The binder covers a mostly helical patch on a DUF721 domain-containing protein from a Chloroflexota bacterium. Small and branched nonpolar side chains lie there beside a tryptophan, among arginines and acidic residues.

Target sequence: MGAGDRPSRSFAVEEAASALQRALLTCIGPGAAEQIALAQARLAWQEVTTEAGLARGPLHSRLTRISNGAARIEASDSMLAGELRLRADALAWAANRRMEDRPGASLRITSLTIVVGRGDRSGSL

Starting nanobody sequence: QLQLVESGGGLVQAGGSMRLSCAASRNTFFREMGWHRQAPGKQRELVAKIDFDEIDYADSVKGRFTISRDNTKNTVYLQMNSLKVEDTAVYYCAAEGLFNGAYYWGQGTQVTVSS

The two are predicted to dock like this:
């Protein structure tokens, strides 16, 4: 049960953690902050594609970079690429929602550029 | 098997405020989440909904009710201010799954506004 209008202890802890994260990112420089933001976006992408049923068996995809909101996605094969394109708006929206309130998750996805990569069936397990 | 669970209903005096909450039993994404109500002897009607980031309200509640959602908790809220006796109804949470398109209903929570 939440405390109605009053911020809960978990809300106050989350705000303090965000402030600490911003301070640490300032101290370690903008290159590290960008790497952390990309890692958060890659995590969100993995979570969303798993929930959408698009990360199973040999099917996988990975977010390789984001530039001006355009996320580059490498899909394991052309069939998955087609499914990702069909659901692109829903997937991007869900990934952005997953990143809300996460420390260091400063990137947002406004579009997907989906390519078929070489796939790494031998190296990812 | 996904369930929507409403909470926050009860008795309130006219002019008062009440906040309803609705949470999903599993961590999933919804395209649309919203509230409907059914007053005694009347048909169920839309009160408010959020479709992606677009919000829509019934005319009878505009300016008094505010819908919001917390996507990290799969929860939708309805803040009801300046309540009137006419707002007395069973309030139902409803949601549409983002990836499967399925539509879900909660079991409802009673809101009673006394004069």

Numbering runs sequentially along each chain, not by an antibody scheme. Every structure and outcome here comes from computation, with nothing measured at the bench.

At the start, binder F29 in CDR1 and F99 in CDR3 rest near target V48, while binder F52 in CDR2 and L98 in CDR3 meet target W93. Each round is compared with the current lead, initially this design.

What happens when CDR1 takes T28→I and F29→I?

Prediction: The effect is negative. In the current lead, T28 hydrogen-bonds to target E51, and F29 lies against target V48, E51, A94 and R98. The variant gives up a hydroxyl and an aromatic ring, but it cannot be placed reliably, so neither loss can be singled out.

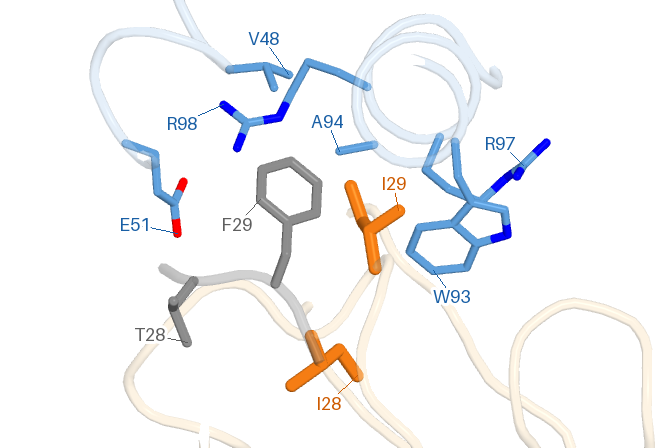
T28→I and F29→I are overlaid on the earlier pose near target E51 and R98, with old side chains gray, new ones orange and target residues blue. In every panel, a dashed line is a polar contact in that particular model; only those that persist from model to model count as bonds in the text.

How about F52→I in CDR2 with F99→Y in CDR3?

Prediction: A large negative effect follows, with no dependable pose. Binder F52 had rested on target W93, and F99 on target V48, A52 and L91. Losing a ring beside tryptophan could be costly, as could bringing a hydroxyl into a nonpolar patch.

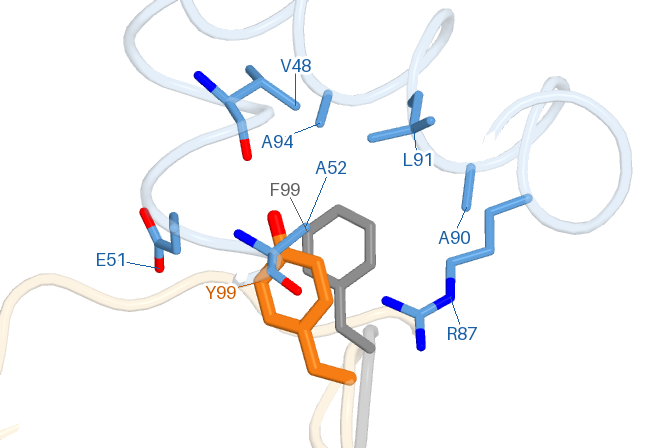
F99→Y is laid onto the earlier pose near target V48, A52 and L91.

Suppose F29→I is paired with F52→Y?

Prediction: The effect is positive, and both substitutions enter the current lead. I29 keeps the packing against target V48, E51, A94 and R98, and the backbone hydrogen bond to E51. Y52 still offers target W93 an aromatic ring. Binder framework residue N71 gains a hydrogen bond to target E100, while binder T28 loses its bond to target E51 and binder R69 leaves target W93. Since F29→I also appeared in the first round, its partner substitution evidently matters.

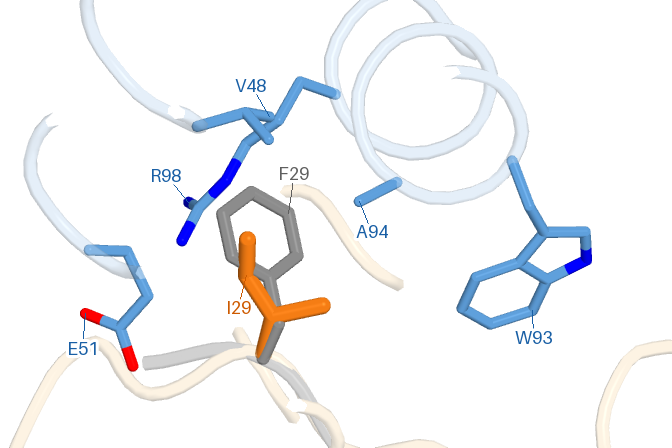
F29→I appears near target V48, E51 and A94, with the old binder laid onto the new pose.

What do Y52→H and L98→H do together?

Prediction: The effect is strongly negative, and the binder's placement becomes uncertain. Y52 had leaned on target W93, and binder L98 on target A90 and W93. Histidines may be too polar for that surface.

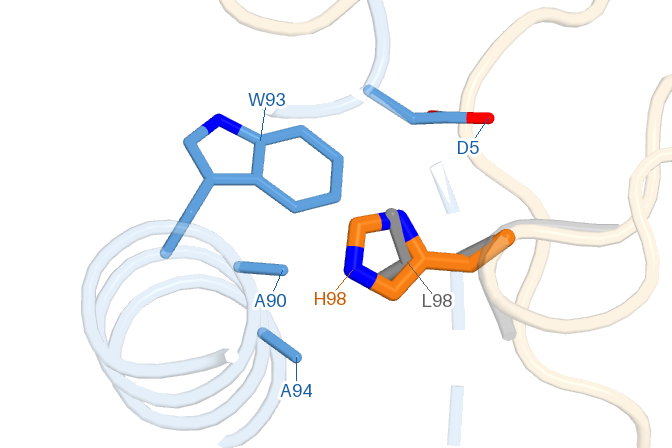
L98→H is superimposed on the earlier pose near target A90 and W93.

And T28→I with F30→L, both in CDR1?

Prediction: This pair has a positive effect and is carried forward. Binder position 28 grazes target E51 before and after, and now brushes target R98 too. Position 30 stays at the fringe of target W93. The clearer gain is a backbone hydrogen bond between binder N27 and target R98, suggesting that the loop settles differently. Both substitutions from the first round now sit in the current lead, so their value depends on context.

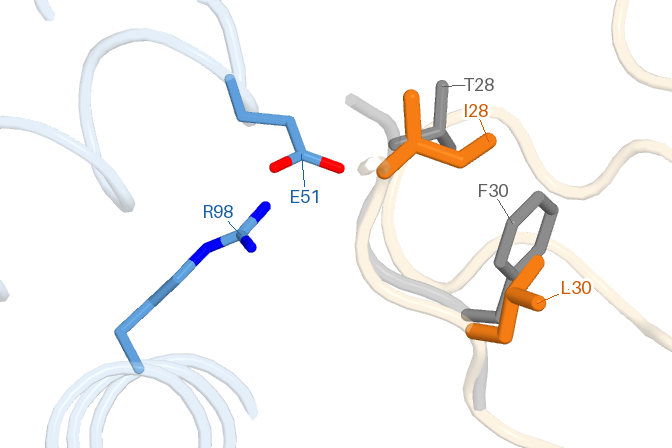
T28→I and F30→L are shown with target E51 and R98.

What if CDR1 receives two tyrosines, N27→Y and R31→Y?

Prediction: The result is sharply negative, leaving no trustworthy pose. N27 had made backbone and side-chain hydrogen bonds with target R98, while R31 only skimmed target W93. A bulky ring may be unable to reproduce the small amide's bonding geometry.

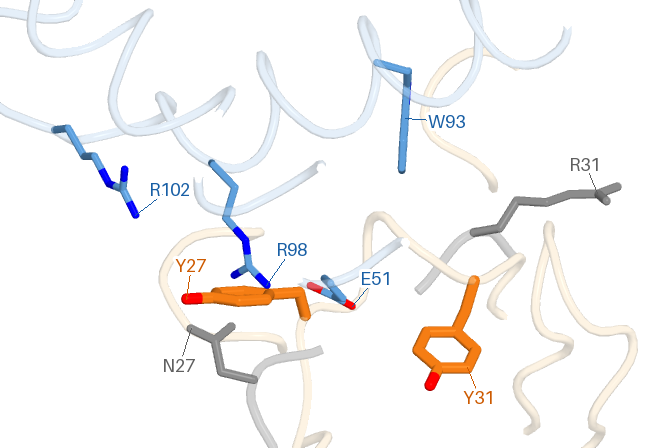
N27→Y and R31→Y are set on the earlier pose near target W93 and R98.

How does the binder respond to N27→D with I28→Y?

Prediction: There is a large negative effect. Aspartate might seem a natural partner for target R98, but it lacks the donor group of N27. Tyrosine adds bulk where I28 lightly met target E51 and R98. Without a reliable placement, either explanation remains open.

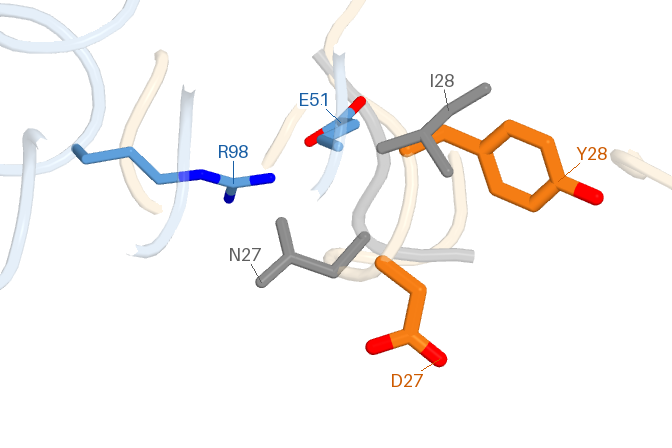
N27→D and I28→Y are overlaid on the earlier pose beside target E51 and R98.

What follows from L30→M and Y52→L?

Prediction: The effect is heavily negative, and the pose is unresolved. Binder L30 had little contact with target W93, whereas Y52 lay against it. That makes the missing aromatic face the likelier cause, though methionine may contribute.

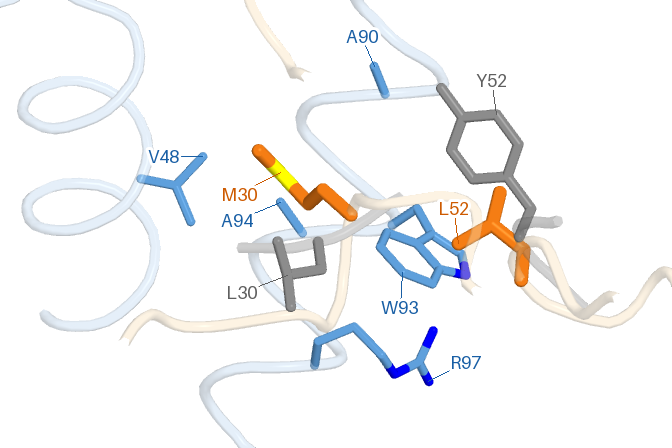
L30→M and Y52→L are placed on the earlier pose near target A90, W93 and R97.

Where do N27→S and Y52→F take the design?

Prediction: The effect is markedly negative, with no convincing arrangement on the target. Serine may be too short to bond with target R98 as N27 does. Phenylalanine drops only a hydroxyl and did contact target W93 in the starting design, so any cost there is subtler than losing a ring.

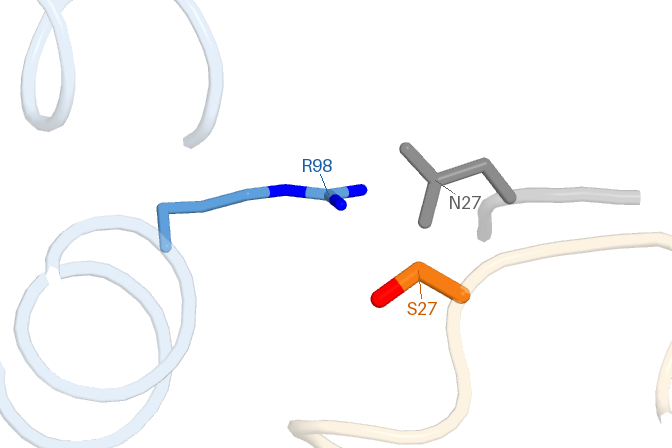
N27→S is drawn on the earlier pose beside target R98.

What about I28→T in CDR1 with N100→S in CDR3?

Prediction: The pair is strongly negative in its effect. T28 regains the hydrogen bond to target E51, yet binder D53 loses one to target W93. Binder position 100 has no lasting contact with either side chain. Restoring one hydrogen bond need not improve the whole interface.

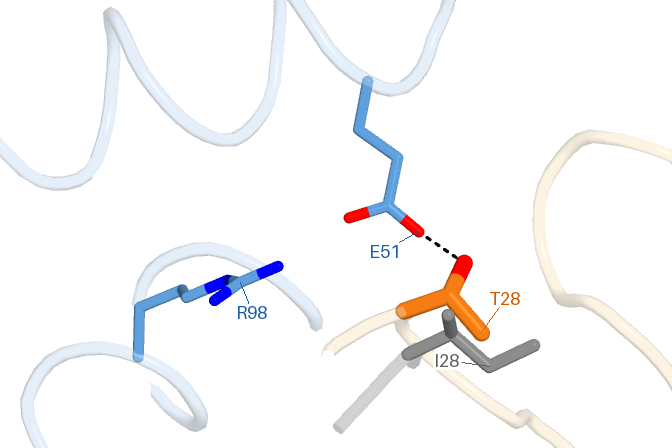
I28→T is shown beside target E51 and R98.

How do the CDR1 neighbours I29→Y and L30→I fare?

Prediction: Their effect is negative by a wide margin, and no reliable pose emerges. In the current lead, I29 nestles among target E51, W93, A94 and R98, while L30 hardly reaches W93. Phenylalanine once occupied position 29, so ring size alone is an incomplete explanation, and tyrosine's hydroxyl may fit poorly.

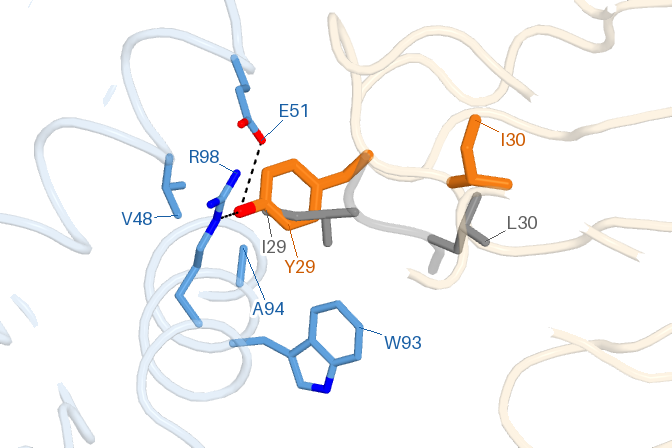
I29→Y and L30→I appear with target E51, W93, A94 and R98.

What if I29→Y comes with L30→M instead?

Prediction: Again the effect is strongly negative, with the placement in doubt. The shared substitution casts suspicion on tyrosine replacing I29 against target A94 and its neighbours. Both rounds also remove binder L30, however, so neither isolates the cause.

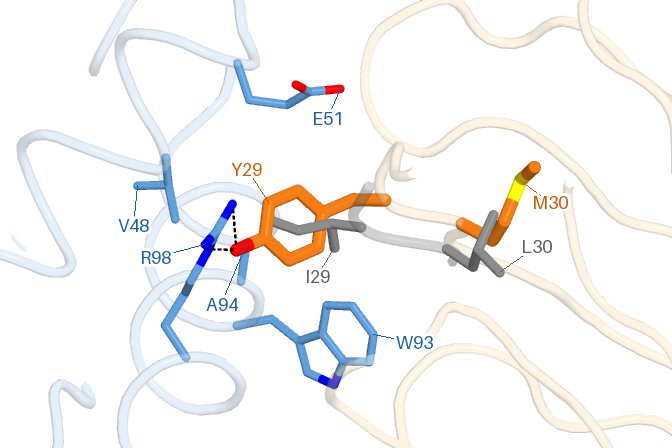
I29→Y and L30→M are seen near target V48, W93 and A94.

What comes of I28→Y together with I29→E?

Prediction: A large negative effect results, without a credible pose. Glutamate would put a negative charge where I29 packs against target E51, itself acidic. Repulsion and charge burial are plausible costs, alongside any from enlarging the peripheral binder residue I28.

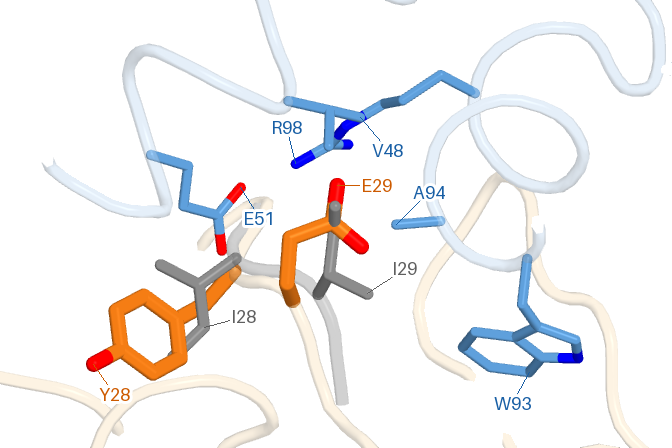
I28→Y and I29→E are laid onto the earlier pose near target E51 and R98.

And if those positions stay nonpolar, with I28→F and I29→L?

Prediction: This too is decidedly negative, and the new contacts cannot be trusted. Leucine branches differently from I29 and may fit less well between target E51 and A94. Alternatively, a ring at binder position 28 may disturb the loop, as in the rounds with tyrosine there.

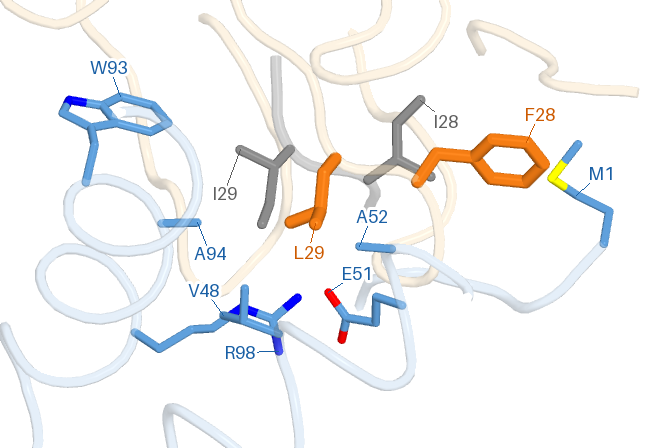
I28→F and I29→L are displayed with target V48, E51, A94 and R98.

What do two lysines, N27→K and I29→K, bring?

Prediction: They bring a large negative effect and an uncertain pose. Binder N27 had hydrogen-bonded to target R98, and I29 had packed against it. Two positive charges near that arginine could repel it, despite the nearby target E51.

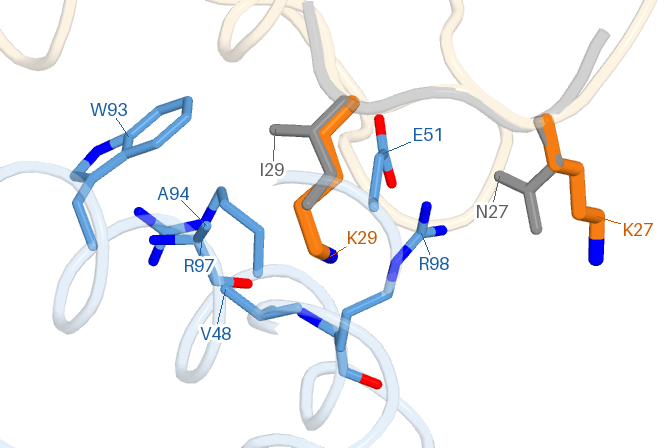
N27→K and I29→K are superimposed on the earlier pose near target E51, R97 and R98.

How does I28→V combine with Y52→F?

Prediction: The effect is steeply negative, with no secure placement. The light contact of I28 with target E51 and R98, and the packing of Y52 on target W93, do not readily explain so large a response. Both rounds containing Y52→F fare badly, hinting that the hydroxyl matters in this background.

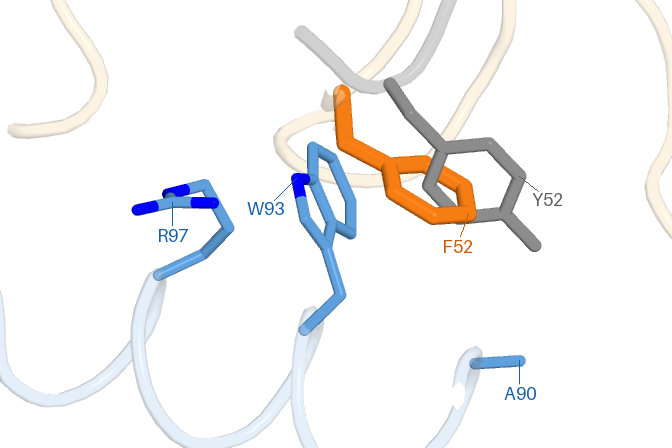
Y52→F is set on the earlier pose near target A90, W93 and R97.

What happens with D53→R in CDR2 and L98→I in CDR3?

Prediction: The effect is strongly negative, and the binder adopts a different pose. D53 had a hydrogen bond to target W93 and a salt bridge to target R97, whereas R53 pairs with target D89. Binder residue 98 moves from target A90 and W93 to target E83 and R87. The charge reversal may drive this shift, though it is not tested alone.

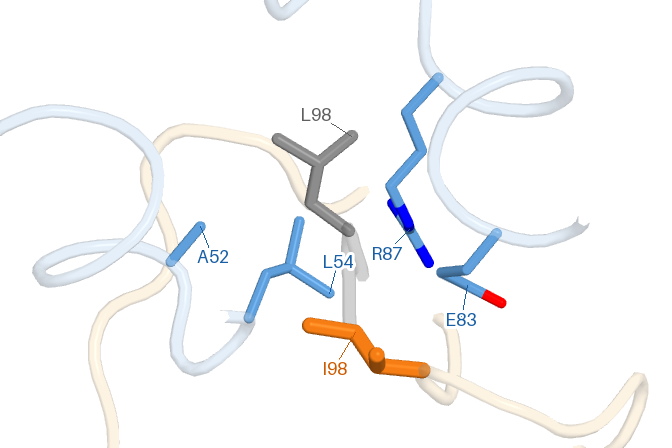
L98→I appears near target E83 and R87, with the old binder laid onto the new pose.

What about E32→Y in CDR1 and A102→Q in CDR3?

Prediction: The effect is positive, and both substitutions join the current lead. Neither position holds a steady contact with the target before or after, and binder D53 loses its salt bridge to target R97. The contacts do not explain the gain, though an indirect influence on the loops is possible.

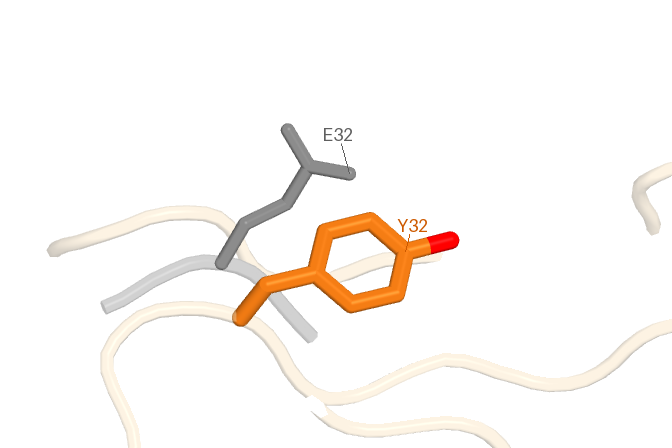
E32→Y is shown with no target residue close enough to draw.

This last lead is the best design overall, carrying T28→I, F29→I, F30→L, E32→Y, F52→Y and A102→Q. It is predicted to be far better than the start, with moderate confidence in its modelled interface.

Final sequence: QLQLVESGGGLVQAGGSMRLSCAASRNIILRYMGWHRQAPGKQRELVAKIDYDEIDYADSVKGRFTISRDNTKNTVYLQMNSLKVEDTAVYYCAAEGLFNGQYYWGQGTQVTVSS

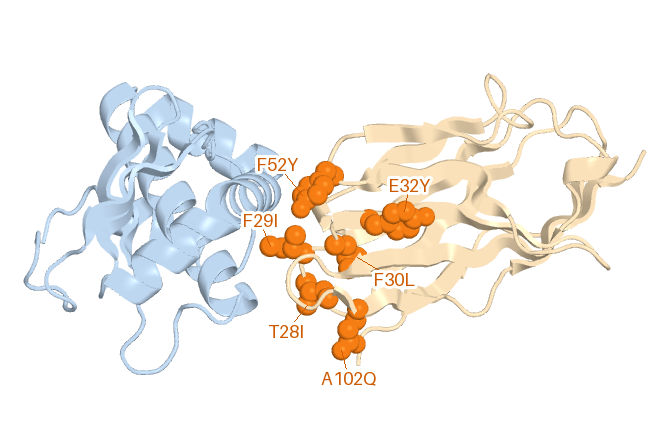
The whole final complex shows the target in pale blue and the binder in pale orange, with side chains that differ from the start as orange spheres.

What, then, does this target want from a binder? Substitutions always came in pairs, so preferences at single positions are inferences. In CDR1, the predictions favor a small amide at binder position 27 to hydrogen-bond with target R98, and isoleucine at 29 against target E51, A94 and R98, flanked by the binder's aliphatic I28 and L30. Around target W93, they favor the binder's aromatic Y52, hydrogen-bond acceptor D53 and nonpolar L98. Binder F99 supplies a nonpolar ring against target V48, E51, A52, L91 and A94, while binder Y32 and Q102 are favored together without steady contact.

The framework takes part too: binder R69 and N71 meet target R97, and binder T72 meets target D101. Like charges remain close there, binder R69 by target R97 and binder D70 by target D101, and no round tests changing them.

The predictions disfavor pairs that replace binder N27, put a ring at 28, place a charge, tyrosine or leucine at 29, remove the tyrosine at 52, or reverse the charge at 53. Even a conservative substitution needs judging in the company of its neighbours.